Designing a minibinder for a Mycoplasma integrase core domain protein

The starting design is a 91-residue minibinder that the model cannot place with confidence on its target, an integrase core domain protein from Mycoplasma capricolum. Every structure and binding outcome here is a prediction from a modelled interface, not a measurement.

Target sequence: MYKKTKITFENNILLDEVEKILNQNDILTFNLDSDSNSLVIGLKEHQIFSDALNILEKNNLQIKSIASLSINIDAIKR

Starting binder: GPKYIDGLRVITKSEWKKGKKNPELKEELKRLAVKKVKELLPKAKDFYSVTIFSTDDKGEPEAKVIVDFKPSPDKGFLDFVQVLIPVEDDN

Backbone model:
Amino acid sequence: MYKKTKITFENNILLDEVEKILNQNDILTFNLDSDSNSLVIGLKEHQIFSDALNILEKNNLQIKSIASLSINIDAIKR
Amino acid sequence: GPKYIDGLRVITKSEWKKGKKNPELKEELKRLAVKKVKELLPKAKDFYSVTIFSTDDKGEPEAKVIVDFKPSPDKGFLDFVQVLIPVEDDN
């Protein structure tokens, strides 16, 4: 089972390039959506999410937003 | 001086805009986020993290640290959480 996370990229980023770089690093991609400039990544049980994000950063694939599919920790109050 | 809420550094929108090119800020935000996760999940180990400067659904500045960890020493899998960093207007 894959842990799936939707990532939206800045408008100048080509999803085909994102997919190619992630797949080259054994990270699965799904649901490419050119209208929102997003795709879904699938992480295997032992894959590190922050490493996937570092790969994108190193390749100048600027992330606009990440949909939360996990528990968020915030300053719940003050 | 920097403002802190619940152990996390509050950043301004100006800091958010410059954050991608500010390794010192990224590292401080990561250190505080990991510390908070360790406090909330004391059995967790094998931490990895990255600071992300992004936008929310409304297009407003959003900052977060993605923290990966092993939930306990006897688990064979990794998990992650998103630690939300407070962003406020410049003074």

Each variant makes one replacement in the template, the best binder so far, and is compared with it.

Q: What does D68M do in the binder's second strand?

A: The variant is predicted to bind worse, so D68 stays. Methionine trades a negative charge for a longer, nonpolar side chain, but neither version has a reliable pose from which to read a cause.

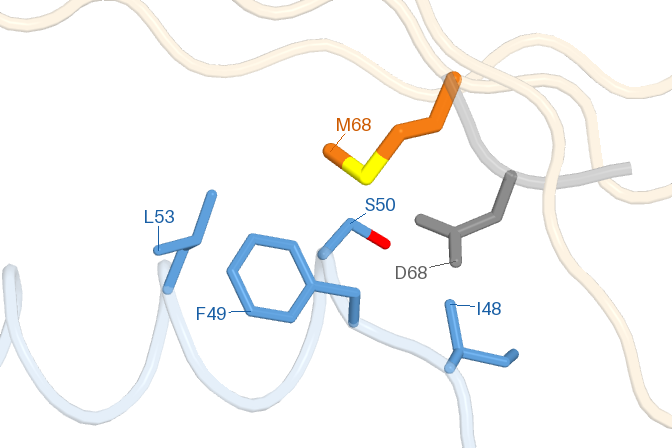
D68M near target I48, F49, S50 and L53, with the old side chain gray, the new one orange and target residues blue. Each close-up shows one of several predicted models, with close polar atoms joined by dashes; only those that persist from model to model count as bonds in the text.

Q: How does K20F, in a binder loop, fare?

A: The calculation disfavors it, and K20 is kept. The binder's placement is uncertain with either the charged lysine or the aromatic ring, so contacts cannot explain the difference.

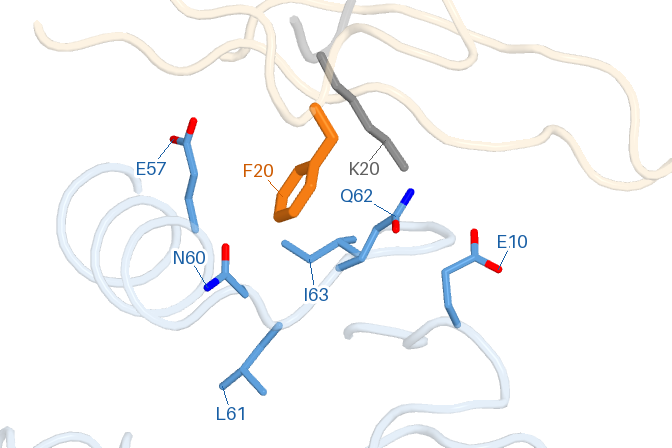
K20F with target E10, E57, Q62 and their neighbors.

Q: What follows from F77W, at another loop position?

A: This variant is far more likely to bind, by the model, and becomes the template. The binder now takes a definite pose, with W77 resting against target Y2, K3, K44 and E45. Tryptophan's larger ring system probably spans these two stretches of the target in a way phenylalanine cannot.

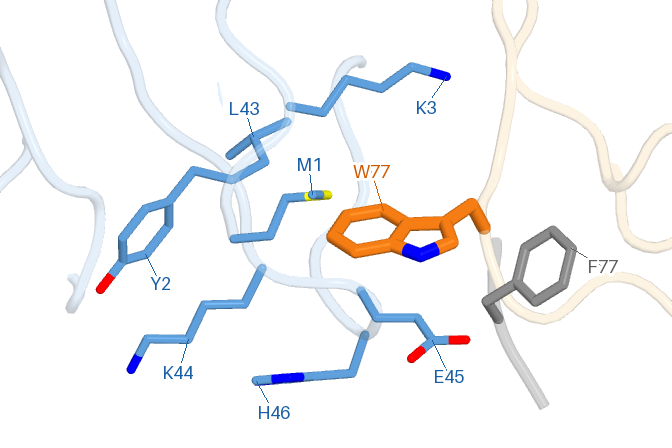
F77W among target M1 to K3 and L43 to H46.

Q: Next door, what is the effect of L78E?

A: The modelled interface deteriorates sharply, and L78 stays. The leucine lies against target I48 and has a backbone hydrogen bond with target K3, whereas the glutamate variant has no dependable pose. A charged group likely makes a poor partner for the nonpolar isoleucine.

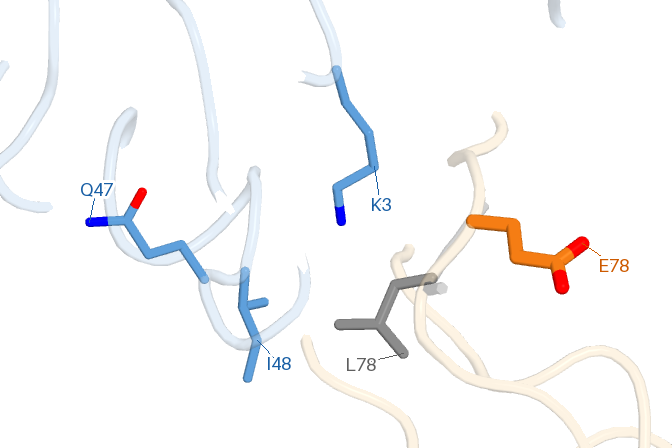
L78E beside target K3, Q47 and I48.

Q: What happens with I66M in the second strand?

A: Predicted binding is much worse, so the template is unchanged. Binder I66 nestles against a hydrophobic patch of target F49, L53 and I66, and with methionine the pose becomes uncertain. Both side chains are nonpolar, which suggests that isoleucine's compact, branched shape matters.

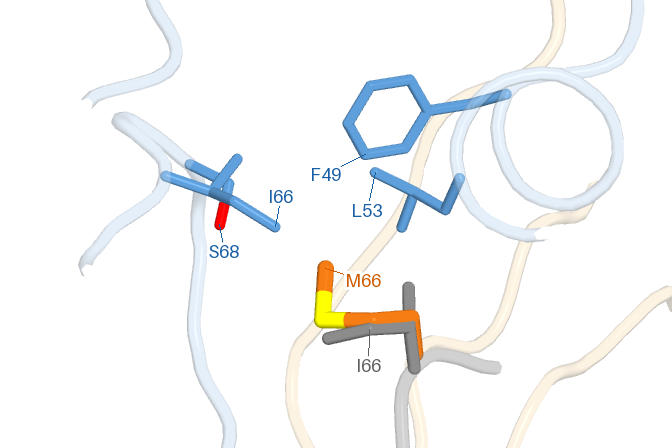
Binder I66M with target F49, L53, I66 and S68.

Q: How does D79S, in the third strand, compare?

A: It is less likely to bind, by the model, and D79 remains. The aspartate forms a salt bridge with target K3, while the short, neutral serine only grazes that lysine. The lost charge pairing is the probable cost.

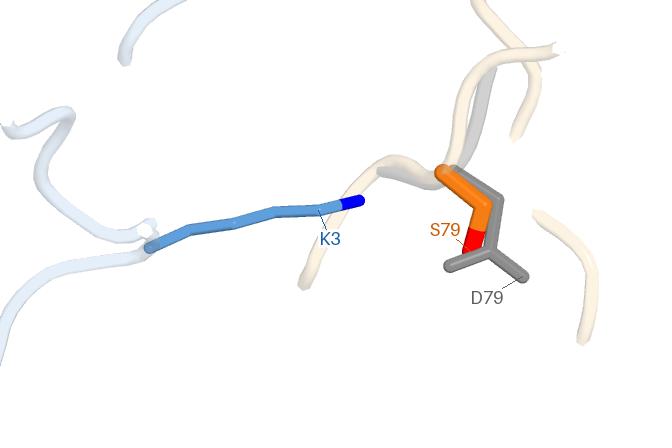
D79S next to target K3.

Q: What about L8F, in a loop near the binder's start?

A: The calculation strongly disfavors it, so L8 stays. Leucine just brushes target I76, while phenylalanine sits against target A75 and I76. Elsewhere, backbone hydrogen bonds form with target K64 and I73, but hydrogen bonds to target Q62 and E10 disappear. The ring may shift the whole binder, showing how extra local contact can accompany a poorer overall fit.

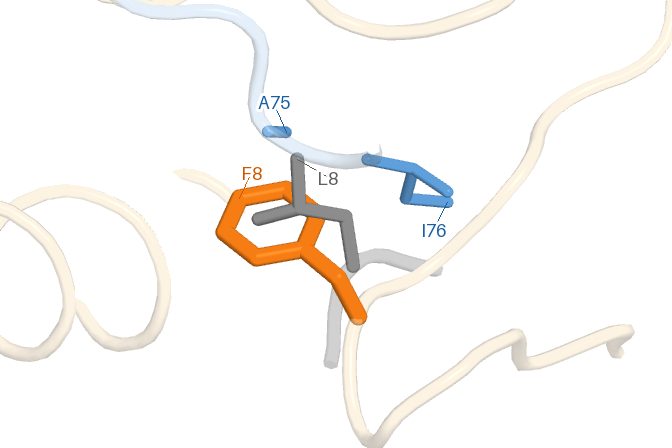
L8F alongside target A75 and I76.

Q: What does V50H bring to the first strand?

A: The modelled interface improves, and H50 joins the template. Valine contacts S50, L53 and N54 on a target helix. Histidine keeps those partners and also reaches target E57 with a hydrogen bond that valine's side chain cannot make, a plausible source of the gain. Other contacts rearrange too: binder K36 meets target I73, for instance, while binder T55 loses its bond to target E10.

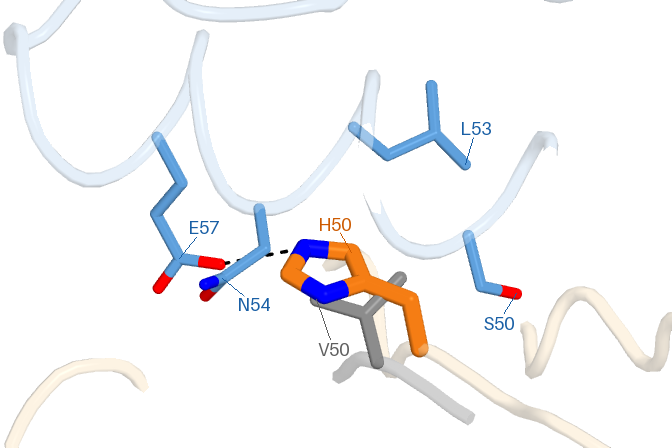
V50H with target S50, L53, N54 and E57.

Q: Back in the second strand, how does D68P fare?

A: It is predicted to bind far worse and is set aside. In this template, binder D68 fits against target I48, F49 and S50, hydrogen bonding to the backbone of F49 and S50 and to the S50 side chain. With proline, the model finds no trustworthy placement. Proline cannot supply those bonds and may also distort the strand.

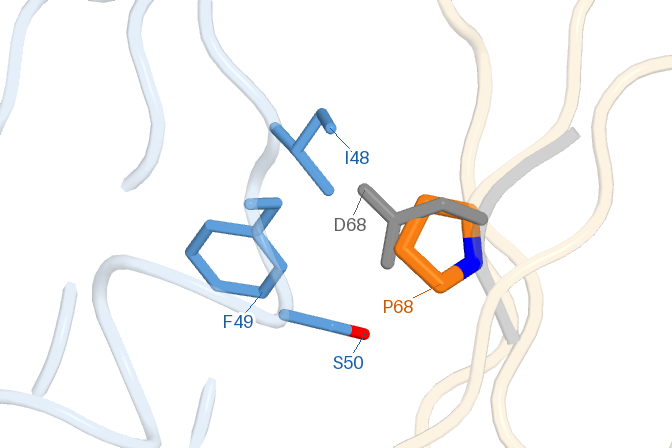
D68P laid onto the template's pose, near target I48, F49 and S50.

Q: What is the result of Q82M in the third strand?

A: The variant is much less likely to bind, by the model, so Q82 stays. Glutamine hydrogen bonds to the backbone of target I66 and to target S68. Methionine makes only glancing contact with target I66, I71 and N72, and binder F53 loses its backbone bond to target Q62. The two side chains are similar in size, so the missing amide is the likely cause.

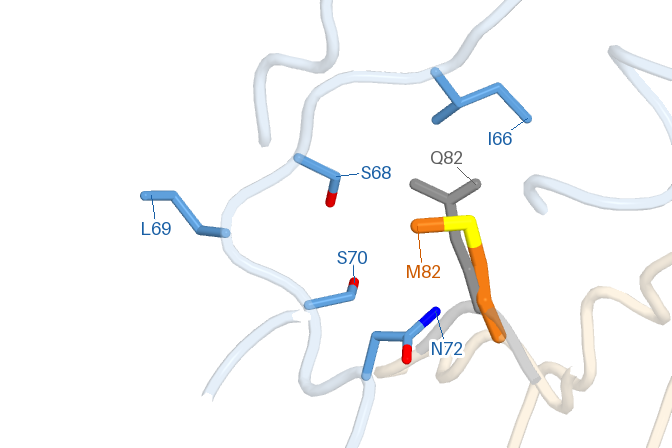
Q82M near target I66, S68, L69, S70 and N72.

Q: How does the first strand respond to S54A?

A: Predicted binding worsens, and S54 is retained. Both residues merely skim the target around I63 and K64. Binder I52 gains hydrophobic contacts, but binder K20 and F53 lose their hydrogen bonds to target Q62, so the effect may be indirect.

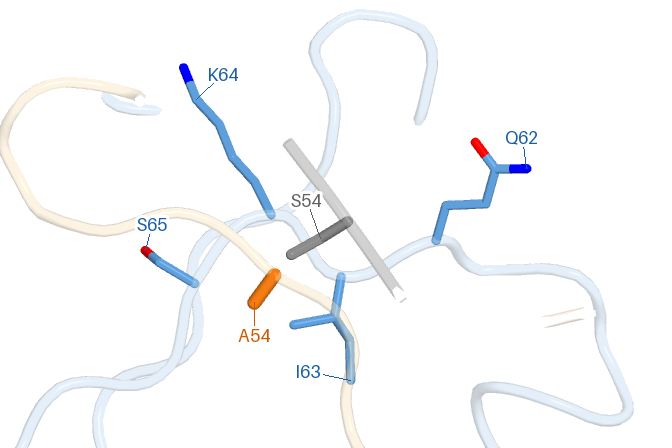
S54A beside target Q62, I63, K64 and S65.

Q: Returning to the loop, what does L78Y do?

A: The calculation favors it, and Y78 is carried forward. Tyrosine leans on target I48 as leucine does, though without the backbone bond to target K3. Farther away, binder D6 gains contact with target K77 and binder T55 loses a backbone bond to target K64. These changes do not clearly explain the gain, but together with L78E they suggest that I48 suits an uncharged partner with a broad nonpolar surface.

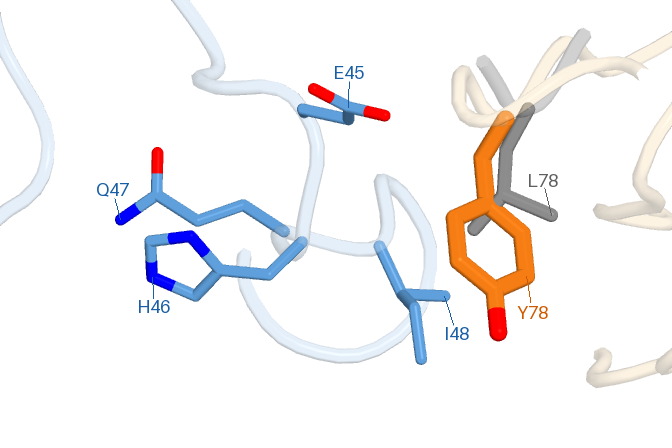
L78Y with target E45, H46, Q47 and I48.

Q: What happens with H50S in the first strand?

A: The modelled interface deteriorates greatly, so H50 stays. The new serine still touches target S50 and L53 but loses N54 and E57, including the hydrogen bond. As with valine, the side chain appears too short, and polarity alone does not substitute for histidine's reach.

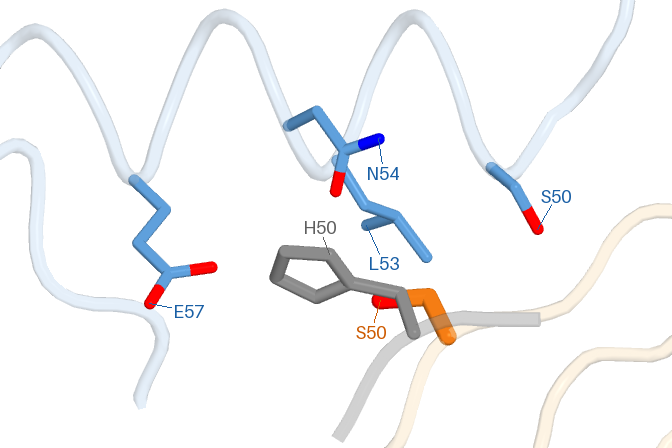
Binder H50S near target S50, L53, N54 and E57.

Q: What is the effect of D74G, in a binder loop?

A: Predicted binding is about the same, and the template keeps D74. Neither residue has a lasting contact with the target, which probably explains why removing the side chain matters so little.

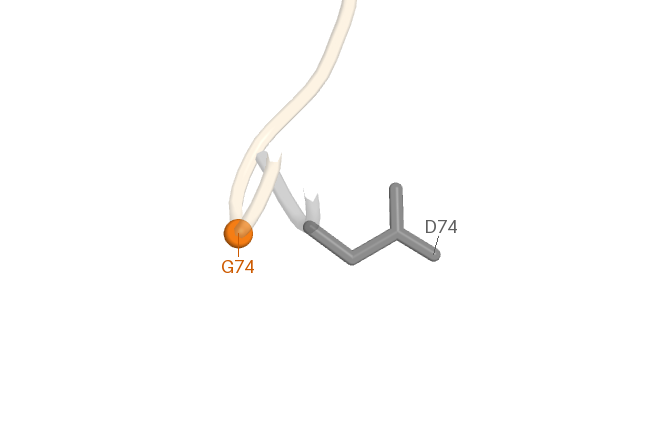
D74G, with no target residue close enough to be drawn.

Q: How does Q82R fare in the third strand?

A: It is strongly disfavored by the calculation, and Q82 remains. Besides its side-chain bonds to target I66 and S68, glutamine here pairs backbone to backbone with target L69 and I71. Arginine loses all these bonds and keeps only faint contacts, while binder F80 parts from target S68. Taken with methionine, this suggests that the site depends on glutamine's particular length and hydrogen-bonding pattern.

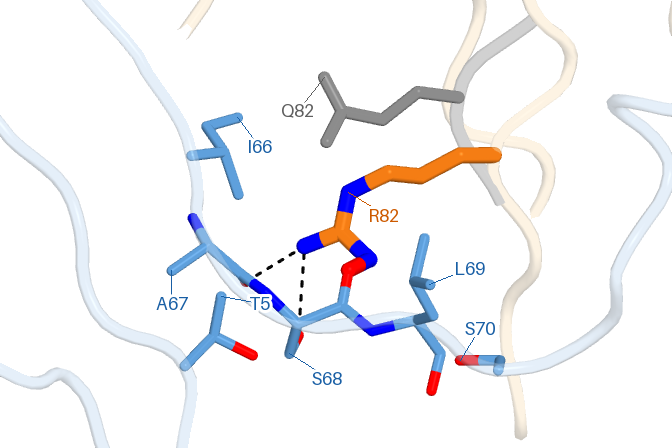
Q82R with target T5 and I66 to S70.

Q: What comes of Y48H in the first strand?

A: The calculation shows no clear preference, so Y48 stays. Either ring rests on target I48. New backbone hydrogen bonds link binder I66 to target S50 and binder G76 to target H46, without evident benefit.

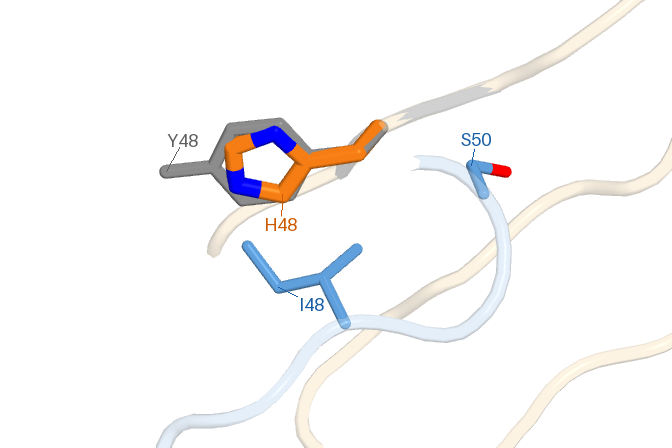
Y48H beside target I48 and S50.

Q: What does V83M do in the third strand?

A: The variant is about as likely to bind, by the model, and V83 is kept. Methionine settles against target I71, which valine hardly reaches. Binder L40 and V81 already contact that residue, so further cover may add little.

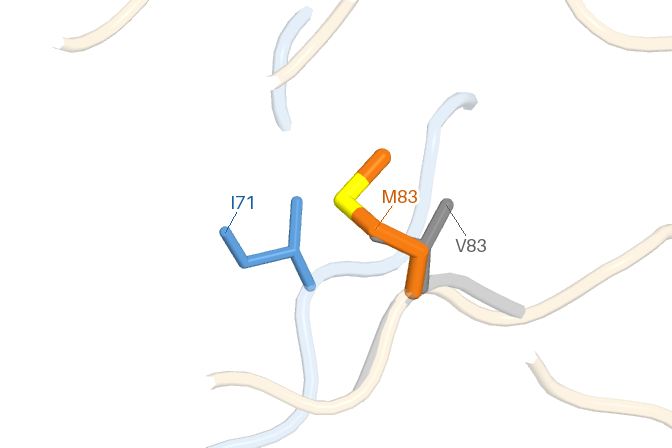
V83M next to target I71.

The best design overall carries F77W, V50H and L78Y. It has a confidently modelled interface and is predicted to bind far better than the starting design.

Final binder: GPKYIDGLRVITKSEWKKGKKNPELKEELKRLAVKKVKELLPKAKDFYSHTIFSTDDKGEPEAKVIVDFKPSPDKGWYDFVQVLIPVEDDN

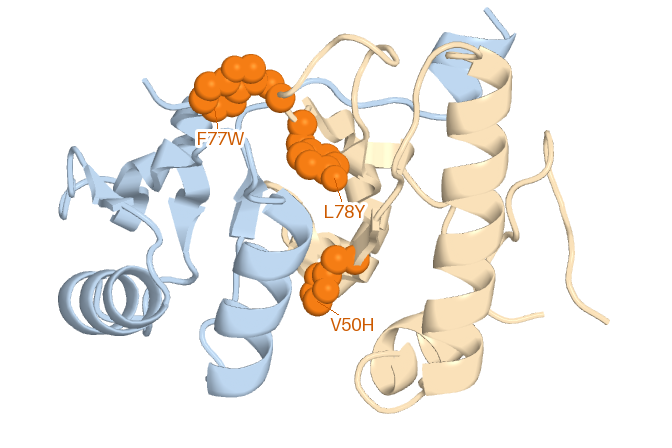
The final complex, with the target pale blue, the binder pale orange and the side chains that differ from the start as orange spheres.

For this target, the predictions favor aromatic residues in the binder loop: tryptophan at 77 across target Y2, K3, K44 and E45, and tyrosine at 78 against target I48. They also favor a branched isoleucine at binder position 66, facing the hydrophobic patch of target F49, L53 and I66, part of which binder F80 also covers.

Around this packing, they favor closely matched polar side chains on the binder: histidine at 50 to reach target E57, aspartate at 68 for the backbone of target F49 and S50, aspartate at 79 for target K3, and glutamine at 82 for target I66 and S68. Binder positions 48, 74 and 83 tolerate the replacements tried. The predictions argue against glutamate at 78, methionine at 66, proline or methionine at 68, phenylalanine at 8 or 20, alanine at 54, and replacements at 50, 79 or 82 that give up those polar pairings.